# Editing a nanobody against phosphoglycolate phosphatase

The target is phosphoglycolate phosphatase from Actinomycetes, possibly just one domain of the full protein. The site is a mostly helical stretch near the C-terminal end of the sequence, where leucines sit among histidines, threonines and acidic residues.

Target sequence: MKPPTCLLLDLDGTLVDSAPGVTASAAEALRTVGAPVPDAPTLRGFVGPPMYDTFRHVVGLDEPAARAALAAYRAAYARGGASAATLYDGIPELLDTLVARGLPMGIATSKVQDQAELMARRFGLDSRLRTVCGVSDEAGRTTKRLVIRECVARLRAGGTDVRRPLMVGDRAYDIESAAAEGIPAVHVRWGYGGPAESAGAVACVAEPAELAQLVDLLHHTETAETEDEHA

The binder is a 120-residue nanobody, starting from this sequence: EVQLVESGGGLVQPGRSLTLSCAASGFTYDNYFAGWYRQAPGKQRELVAAILGSVTLYIDSVRGRFTISRDNAKNSIYLQMNSLRPEDTALYYCARKPYSFGYRRLKYYWGQGTQVTVSS

This is the structural model for those sequences.
């Protein structure tokens, strides 16, 4: 695999530990529509994929109930759920390293666009990134696949070389959505996904510093393949 | 003087396993890229697996079947090859390159290669 020309980074479970706010807001949403609230391990599995899809297909709500739960979730999250998030250890150092190496980056997240922007600003992520791309019902961007496509389009419009994007995420949904766009993905082990969710990833990394090492490794493998004619 | 010596190649039946070894002498760098490459007749040399620090990389056709590892005490790099297929038949080379922050063109060091033949 050749070195990436840009990175697409998931937010929840990759850059930011947001589970307390996400799970509390999901529990409130389920209570609002009269649905049972699952146990804490099950709720943690809600972090990452689009919440509407989780309400529809994991919880099993019908379409009207899932829409009502989604509206309640978003309201609860906006009122205070977002404030409980923290950066994972090593993320500021990783981003500074990748910026110093001239590797452009953008966020591609299932979080609603305005909340993704607020969170990126709160943690100073937006100063290190070219774009923050989340879901938007108004724009018809409701899947990670569409978010990834839009993130690439924004990077390209800003002058970024997007010939070889690399997705970075903690859930199988990140890997599968990237693959649907022909984009390779790296699985990070410090987030919410289990070991089996690495299926289809081109590599796995256990901590943020290993992602920078992987970028270096890709560079070295490319140069070894091209140096056999030099003297 | 740096030398890399591969061993462990041979003729095996499909589905069997081999372990390739690459012992280095005269290589004294603490940080380095290391990799296994292969070249089938009439084809270009291709990466198989690579390691830098704790991070490993595999090409798609070998992922899940091959494992690269390192033993710093023996100054050696290994390739465990499981579930071998006829298309894995090639001359296998190990390579090392010093990893340096100060830029100069540091060369790759290559072994002579060890032949792996997978045939019924």
């Amino acid at each position: 695999m050749k070195p990436p020309t840009c990175l697409l980074l998931d937010l929840d479970g990759t850059l930011v530990d947001s589970a307390p706010g996400v799970t509390a807001s999901a529990a409130e949403a389920l209570r609002t529509v009269g649905a049972p609230v699952p146990d804490a391990p099950t709720l943690r599995g809600f972090v990452g994929p689009p919440m509407y899809d989780t309400f529809r297909h994991v919880v099993g709500l019908d379409e009207p109930a899932a829409r009502a739960a989604l509206a309640a979730y978003r309201a609860a999250y906006a009122r205070g759920g977002a404030s409980a998030a923290t950066l994972y250890d090593g993320i500021p150092e990783l981003l500074d390293t990748l910026v110093a190496r001239g590797l452009p980056m953008g966020i591609a997240t299932s979080k609603v666009q305005d909340q993704a922007e607020l969170m990126a600003r709160r943690f100073g992520l937006d100063s290190r990134l070219r774009t923050v791309c989340g879901v938007s019902d108004e724009a018809g961007r409701t899947t990670k696949r569409l978010v990834i496509r839009e993130c690439v389009a924004r990077l390209r419009a800003g002058g970024t070389d997007v010939r070889r994007p690399l997705m970075v995420g903690d859930r199988a949904y990140d890997i599968e959505s990237a693959a649907a766009e022909g984009i390779p993905a790296v699985h990070v082990r410090w987030g919410y996904g289990g070991p089996a969710e690495s299926a289809g990833a081109v590599a796995c990394v256990a901590e943020p510093a290993e992602l920078a090492q992987l970028v270096d490794l890709l560079h070295h493998t490319e140069t070894a393949e091209t140096e056999d004619e030099h003297a | 003087e740096v030398q890399l010596v591969e061993s462990g190649g041979g003729l095996v039946q499909p589905g069997r396993s081999l372990t390739l070894s690459c012992a280095a002498s005269g290589f004294t760098y603490d940080n380095y890229f290391a990799g296994w490459y292969r070249q089938a007749p009439g084809k270009q040399r291709e990466l198989v697996a690579a390691i830098l620090g704790s991070v490993t990389l595999y090409i798609d056709s070998v992922r899940g079947r091959f494992t690269i590892s390192r033993d710093n005490a023996k100054n050696s790099i290994y390739l465990q090859m499981n579930s071998l297929r006829p298309e894995d038949t090639a001359l296998y080379y190990c390579a090392r390159k010093p990893y340096s922050f100060g830029y100069r063109r540091l060369k790759y060091y290559w072994g002579q290669g060890t032949q792996v033949t997978v045939s019924s």

All structures and effects on binding here are computed from a model of the interface, not measured. Numbering runs sequentially along each chain and follows no antibody scheme.

In the starting design, the nanobody's CDR2 loop covers target L214, L217 and L218, while CDR1 meets L217, H220 and T221. CDR3 and the framework reach polar residues alongside and continue toward target A224 and E227. Each mutant is made from, and compared with, the best design so far, called the incumbent.

Mutant 1. Q: Binder V55, in CDR2, rests against target E210, Q213 and L214. Is complex formation favoured or disfavoured by V55Y? A: Strongly disfavoured, in the prediction. The mutant cannot be placed reliably on the target, so its contacts are unknown. A tyrosine ring is probably too bulky for a space that suits valine. The starting design remains the incumbent.

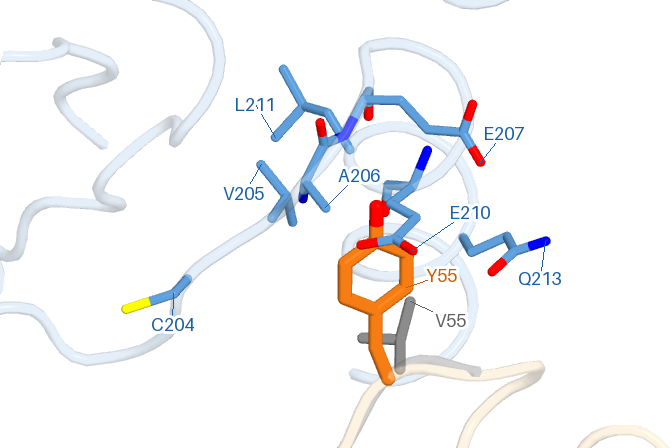
V55Y is laid onto the earlier design's pose near target E210, L211 and Q213, with the old side chain gray, the new one orange and target residues blue. The close-ups each come from a single predicted structure, whose polar contacts are dashed; the discussion ignores those that don't recur across predictions.

Mutant 2. Q: Binder F33, in CDR1, touches target L217, H220 and T221. Does binding survive F33Y intact? A: Yes, predicted binding is about the same. Tyrosine touches the same residues, although binder Y108 loses contact with target E227. The ring seems to do the work, with little added by the hydroxyl, and F33 stays.

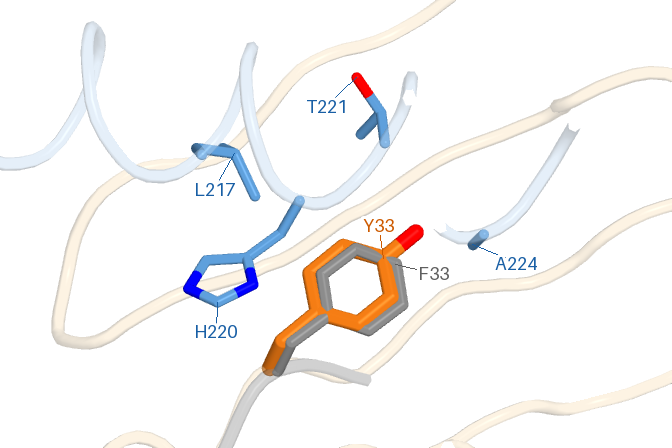
F33Y is shown with target L217, H220, T221 and A224.

Mutant 3. Q: Binder L57, in CDR2, lies against target L217 and L218. Does L57S weaken or strengthen the association? A: It is predicted to weaken it greatly, and no dependable binding arrangement emerges. Small, polar serine probably cannot replace the greasy contact between leucines. The incumbent keeps L57.

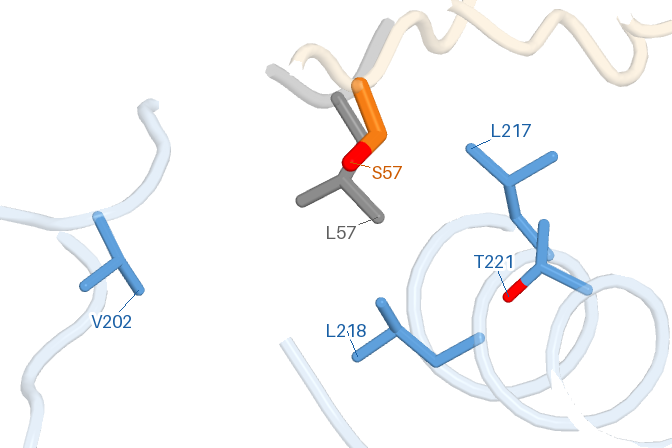
L57S is shown with target V202, L217, L218 and T221.

Mutant 4. Q: Binder F101, in CDR3, makes no consistent contact with the target. If F101P is introduced, is binding predicted to drop? A: No, it is predicted to rise. Proline has no lasting target contact either, so direct contacts do not explain the gain. It restricts the backbone and may steady a useful loop shape. F101P is carried forward in the new incumbent.

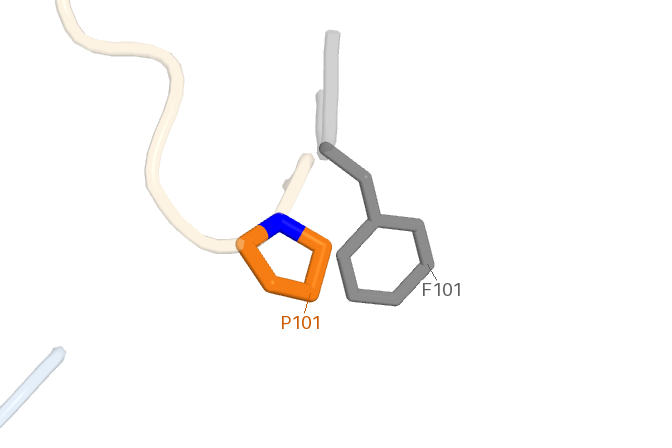
F101P is shown with no target residue close enough to draw.

Mutant 5. Q: With P101 in place, binder F33 touches target D216, L217 and H220. Is F33Y a favourable change in this setting? A: It is predicted to be neutral. Tyrosine meets target L217, H220 and T221, while binder R45 loses a hydrogen bond to the backbone of target A224. Again the hydroxyl appears to offer no net benefit, and the edit is left behind.

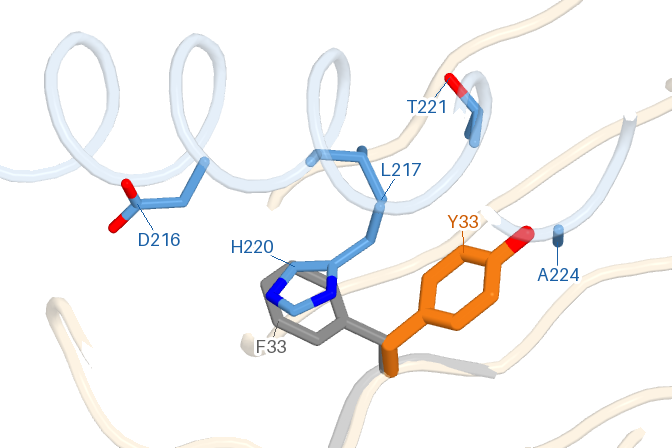
F33Y is shown with target D216, L217, H220, T221 and A224.

Mutant 6. Q: Binder A50, in CDR2, sits against target L217. Does the A50S mutant bind more tightly than the incumbent? A: No, predicted binding is weaker. Serine still touches L217 and adds a hydrogen bond to target T221, but the bond from binder R45 to the target A224 backbone disappears. Burying a hydroxyl beside a leucine may cost more than the new bond repays. A50 stays.

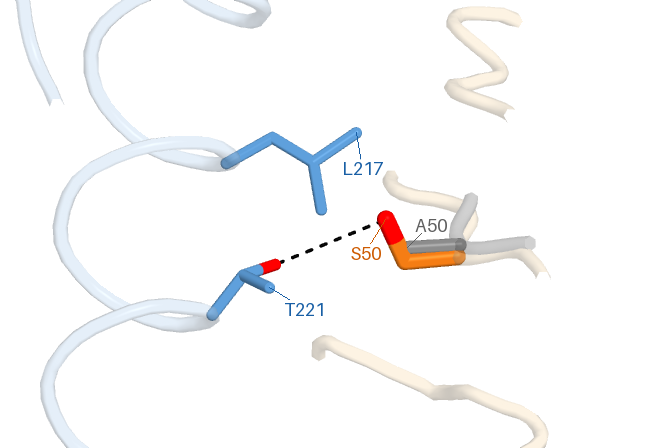
A50S is shown with target L217 and T221.

Mutant 7. Q: In the incumbent, binder L57 contacts target L218. Does L57W favour or disfavour complex formation? A: It is predicted to disfavour it heavily, leaving the nanobody's position uncertain. Tryptophan is hydrophobic, so greasiness alone seems insufficient. Its broad, rigid rings probably do not fit where leucine does. The edit is dropped.

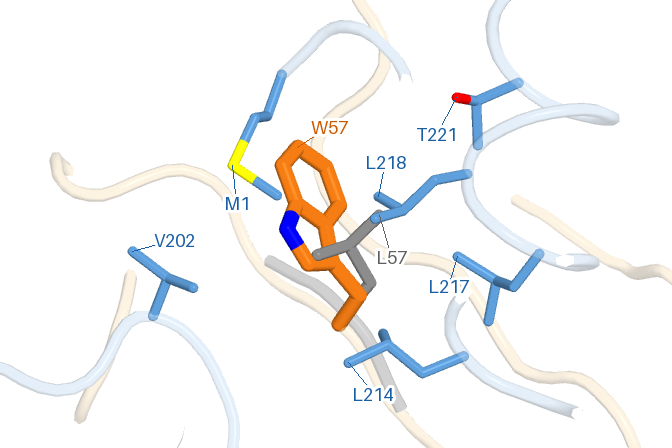
L57W is shown near target V202, L214, L217, L218 and T221.

Mutant 8. Q: The ring of binder F33 still lies against target D216, L217 and H220. Does binding come through F33H intact? A: Yes, it is computed to hold about level. Histidine keeps those contacts and adds a hydrogen bond to H220, while binder V55 loses touch with target Q213. Together with the tyrosine results, this suggests that a flat ring serves here even when it is fairly polar. The incumbent retains F33.

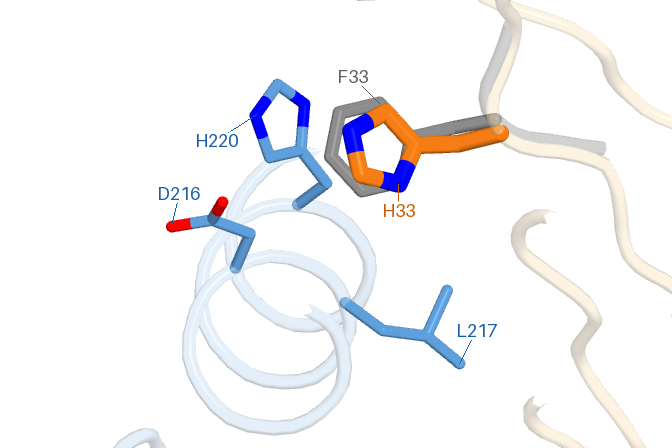
F33H is shown with target D216, L217 and H220.

Mutant 9. Q: L57G removes the binder side chain that meets target L218. Does it strengthen or weaken the association? A: The modelled association is far weaker, with no trustworthy placement on the target. Glycine probably leaves a gap and may loosen the backbone. Serine, tryptophan and glycine all fare badly, which points to a need for both leucine's size and its nonpolar character. L57 stays.

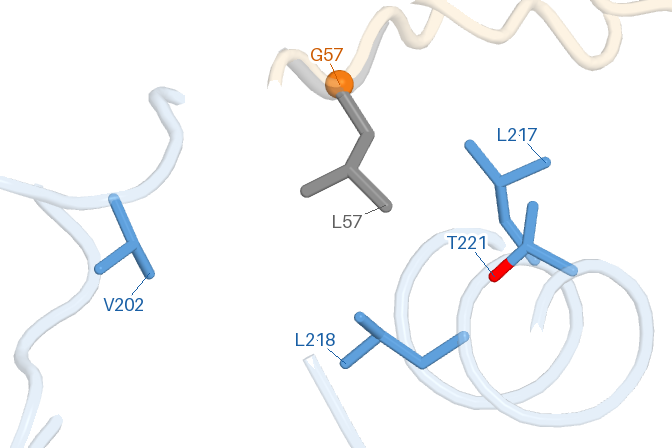
L57G is laid onto the earlier design's pose beside target V202, L217, L218 and T221.

Mutant 10. Q: Binder K97, in CDR3, lies against target H220 and hydrogen-bonds to it. Assume K97A is introduced: is binding predicted to drop? A: No, it is predicted to rise sharply. Alanine has no persistent target contact, but its surroundings shift. Binder L106 now touches target H220, the backbone of binder G102 hydrogen-bonds to target D216, and binder V55 trades target Q213 for L217. The long, charged lysine may have been costly to bury or may have kept the loop from settling. K97A joins F101P in the incumbent.

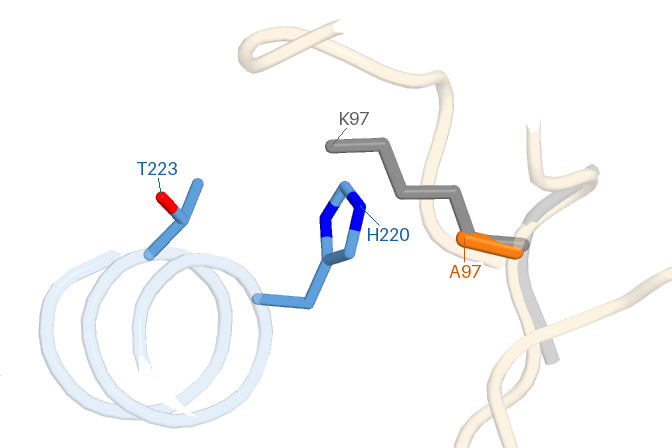
K97A is shown with target H220 and T223.

Mutant 11. Q: Binder Y108, in CDR3, hydrogen-bonds to the backbone and side chain of target H220 and touches T223 and A224. Is Y108F a favourable change? A: The prediction is neutral, neither favourable nor harmful. Phenylalanine gives up those bonds and rests against target H220, A224 and E227. Binder L52 moves from target D216 to Q213, binder V55 leaves target L217, and binder G102 loses its bond to D216. The tyrosine hydroxyl appears to bring little net benefit. The incumbent is unchanged.

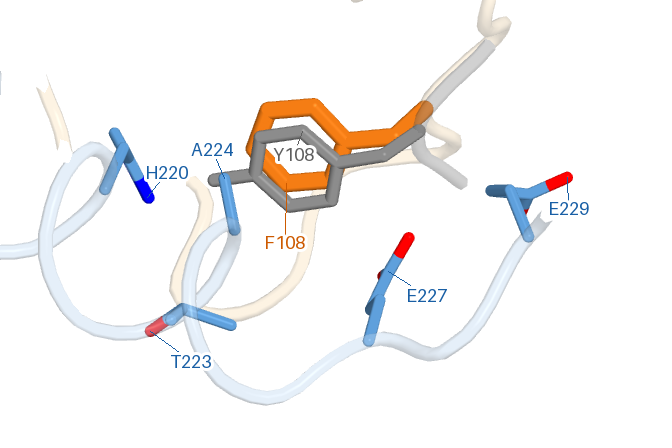
Y108F is shown near target H220, T223, A224 and E227.

Mutant 12. Q: Binder R105, in CDR3, has no regular partner on the target. Does the R105H mutant bind more tightly than the incumbent? A: No, predicted binding is essentially unchanged. Histidine finds no regular partner either, which may explain the tolerance. Hydrogen bonds from binder R63 to the target V202 backbone and from binder R104 to target H219 vanish without evident cost. R105 stays.

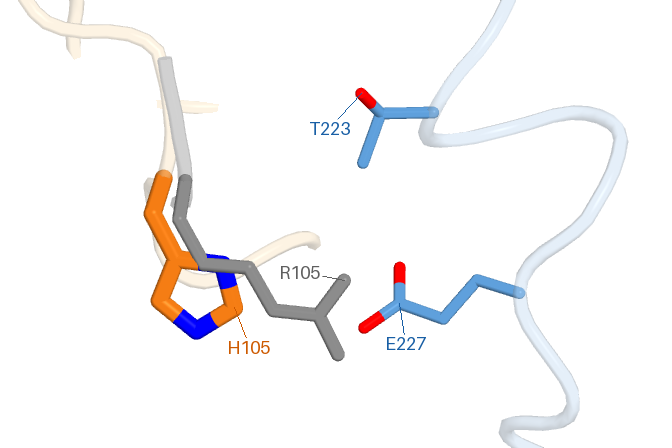
R105H is shown with target T223 and E227.

Mutant 13. Q: Binder Y108 still bonds to target H220 and leans on T223 and A224. Is complex formation favoured or disfavoured by Y108S? A: Favoured, in the prediction. Serine hydrogen-bonds to target E227. Binder L47 gains contact with target E225, binder F33 trades target T221 for D216, and binder L52 trades target D216 for Q213. Binder Y37 loses its bond to the target T221 backbone. Since removing only the hydroxyl is neutral, the gain may come from shedding the ring, from offering E227 a short polar partner, or both. Y108S is carried forward.

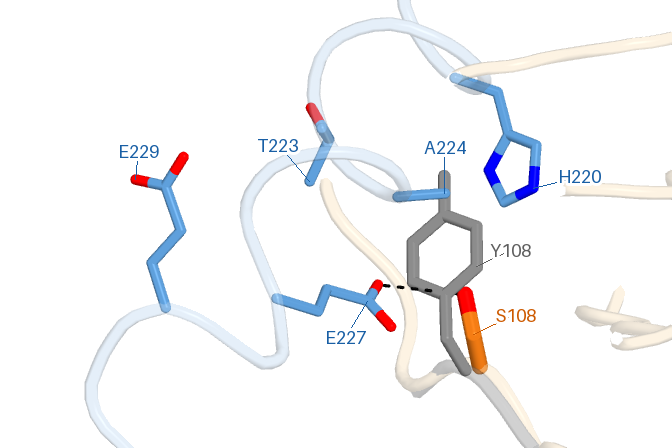
Y108S is shown near target H220, T223, A224 and E227.

Mutant 14. Q: Binder L106, in CDR3, now only grazes target E227. Does binding survive L106Y intact? A: Yes, it is expected to stay about the same. Tyrosine likewise just brushes E227, suggesting an edge position with room to spare. The incumbent keeps L106.

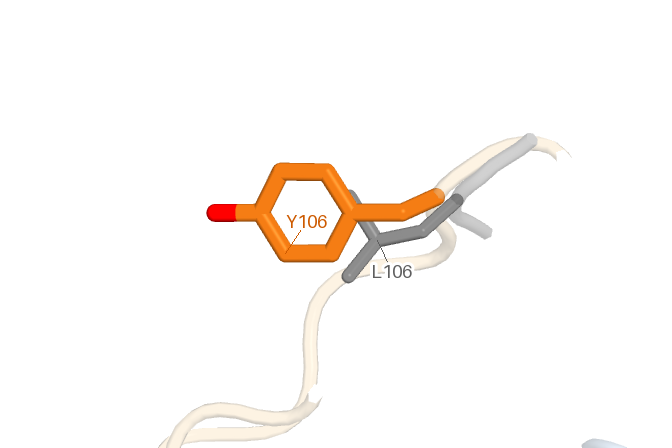
L106Y is shown with no target residue near enough to draw.

The best design overall is K97A/F101P/Y108S. It is predicted to bind far better than the start, and its interface is modelled with confidence.

Final sequence: EVQLVESGGGLVQPGRSLTLSCAASGFTYDNYFAGWYRQAPGKQRELVAAILGSVTLYIDSVRGRFTISRDNAKNSIYLQMNSLRPEDTALYYCARAPYSPGYRRLKSYWGQGTQVTVSS

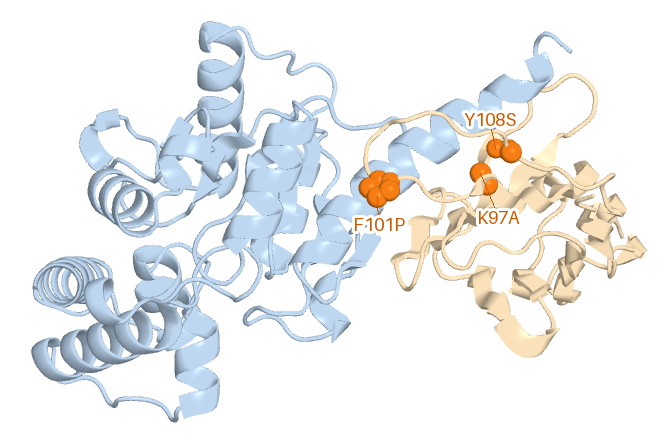
The whole final complex is shown with the target pale blue, the binder pale orange and the side chains that differ from the start as orange spheres.

What does this target want from a binder? The predictions favour a close, nonpolar fit over target L214, L217 and L218, supplied by binder A50, L52, V55 and L57. They favour alanine over serine at binder position 50, compact valine over tyrosine at 55, and leucine over every replacement tried at 57. At position 33, facing target L217 and H220, phenylalanine, tyrosine and histidine serve about equally.

Around that core, the final model has hydrogen bonds from binder S54 to target E210, from binder Y99 to target D216, and from binder S108 and W110 to target E227. The binder's framework adds Y37 and L47 along target T221 to E225, and R63 at target V202. Of these binder positions, only 108 is tested by an edit.

In CDR3, the predictions favour small side chains at 97 and 108, alanine and serine respectively, and proline at 101, while 105 and 106 tolerate the swaps tried. They argue against crowding, hollowing out or adding polarity to the CDR2 core. They also argue against choosing a residue for its hydrogen bond alone: S50 and K97 each make one, and alanine is predicted to do better in both places.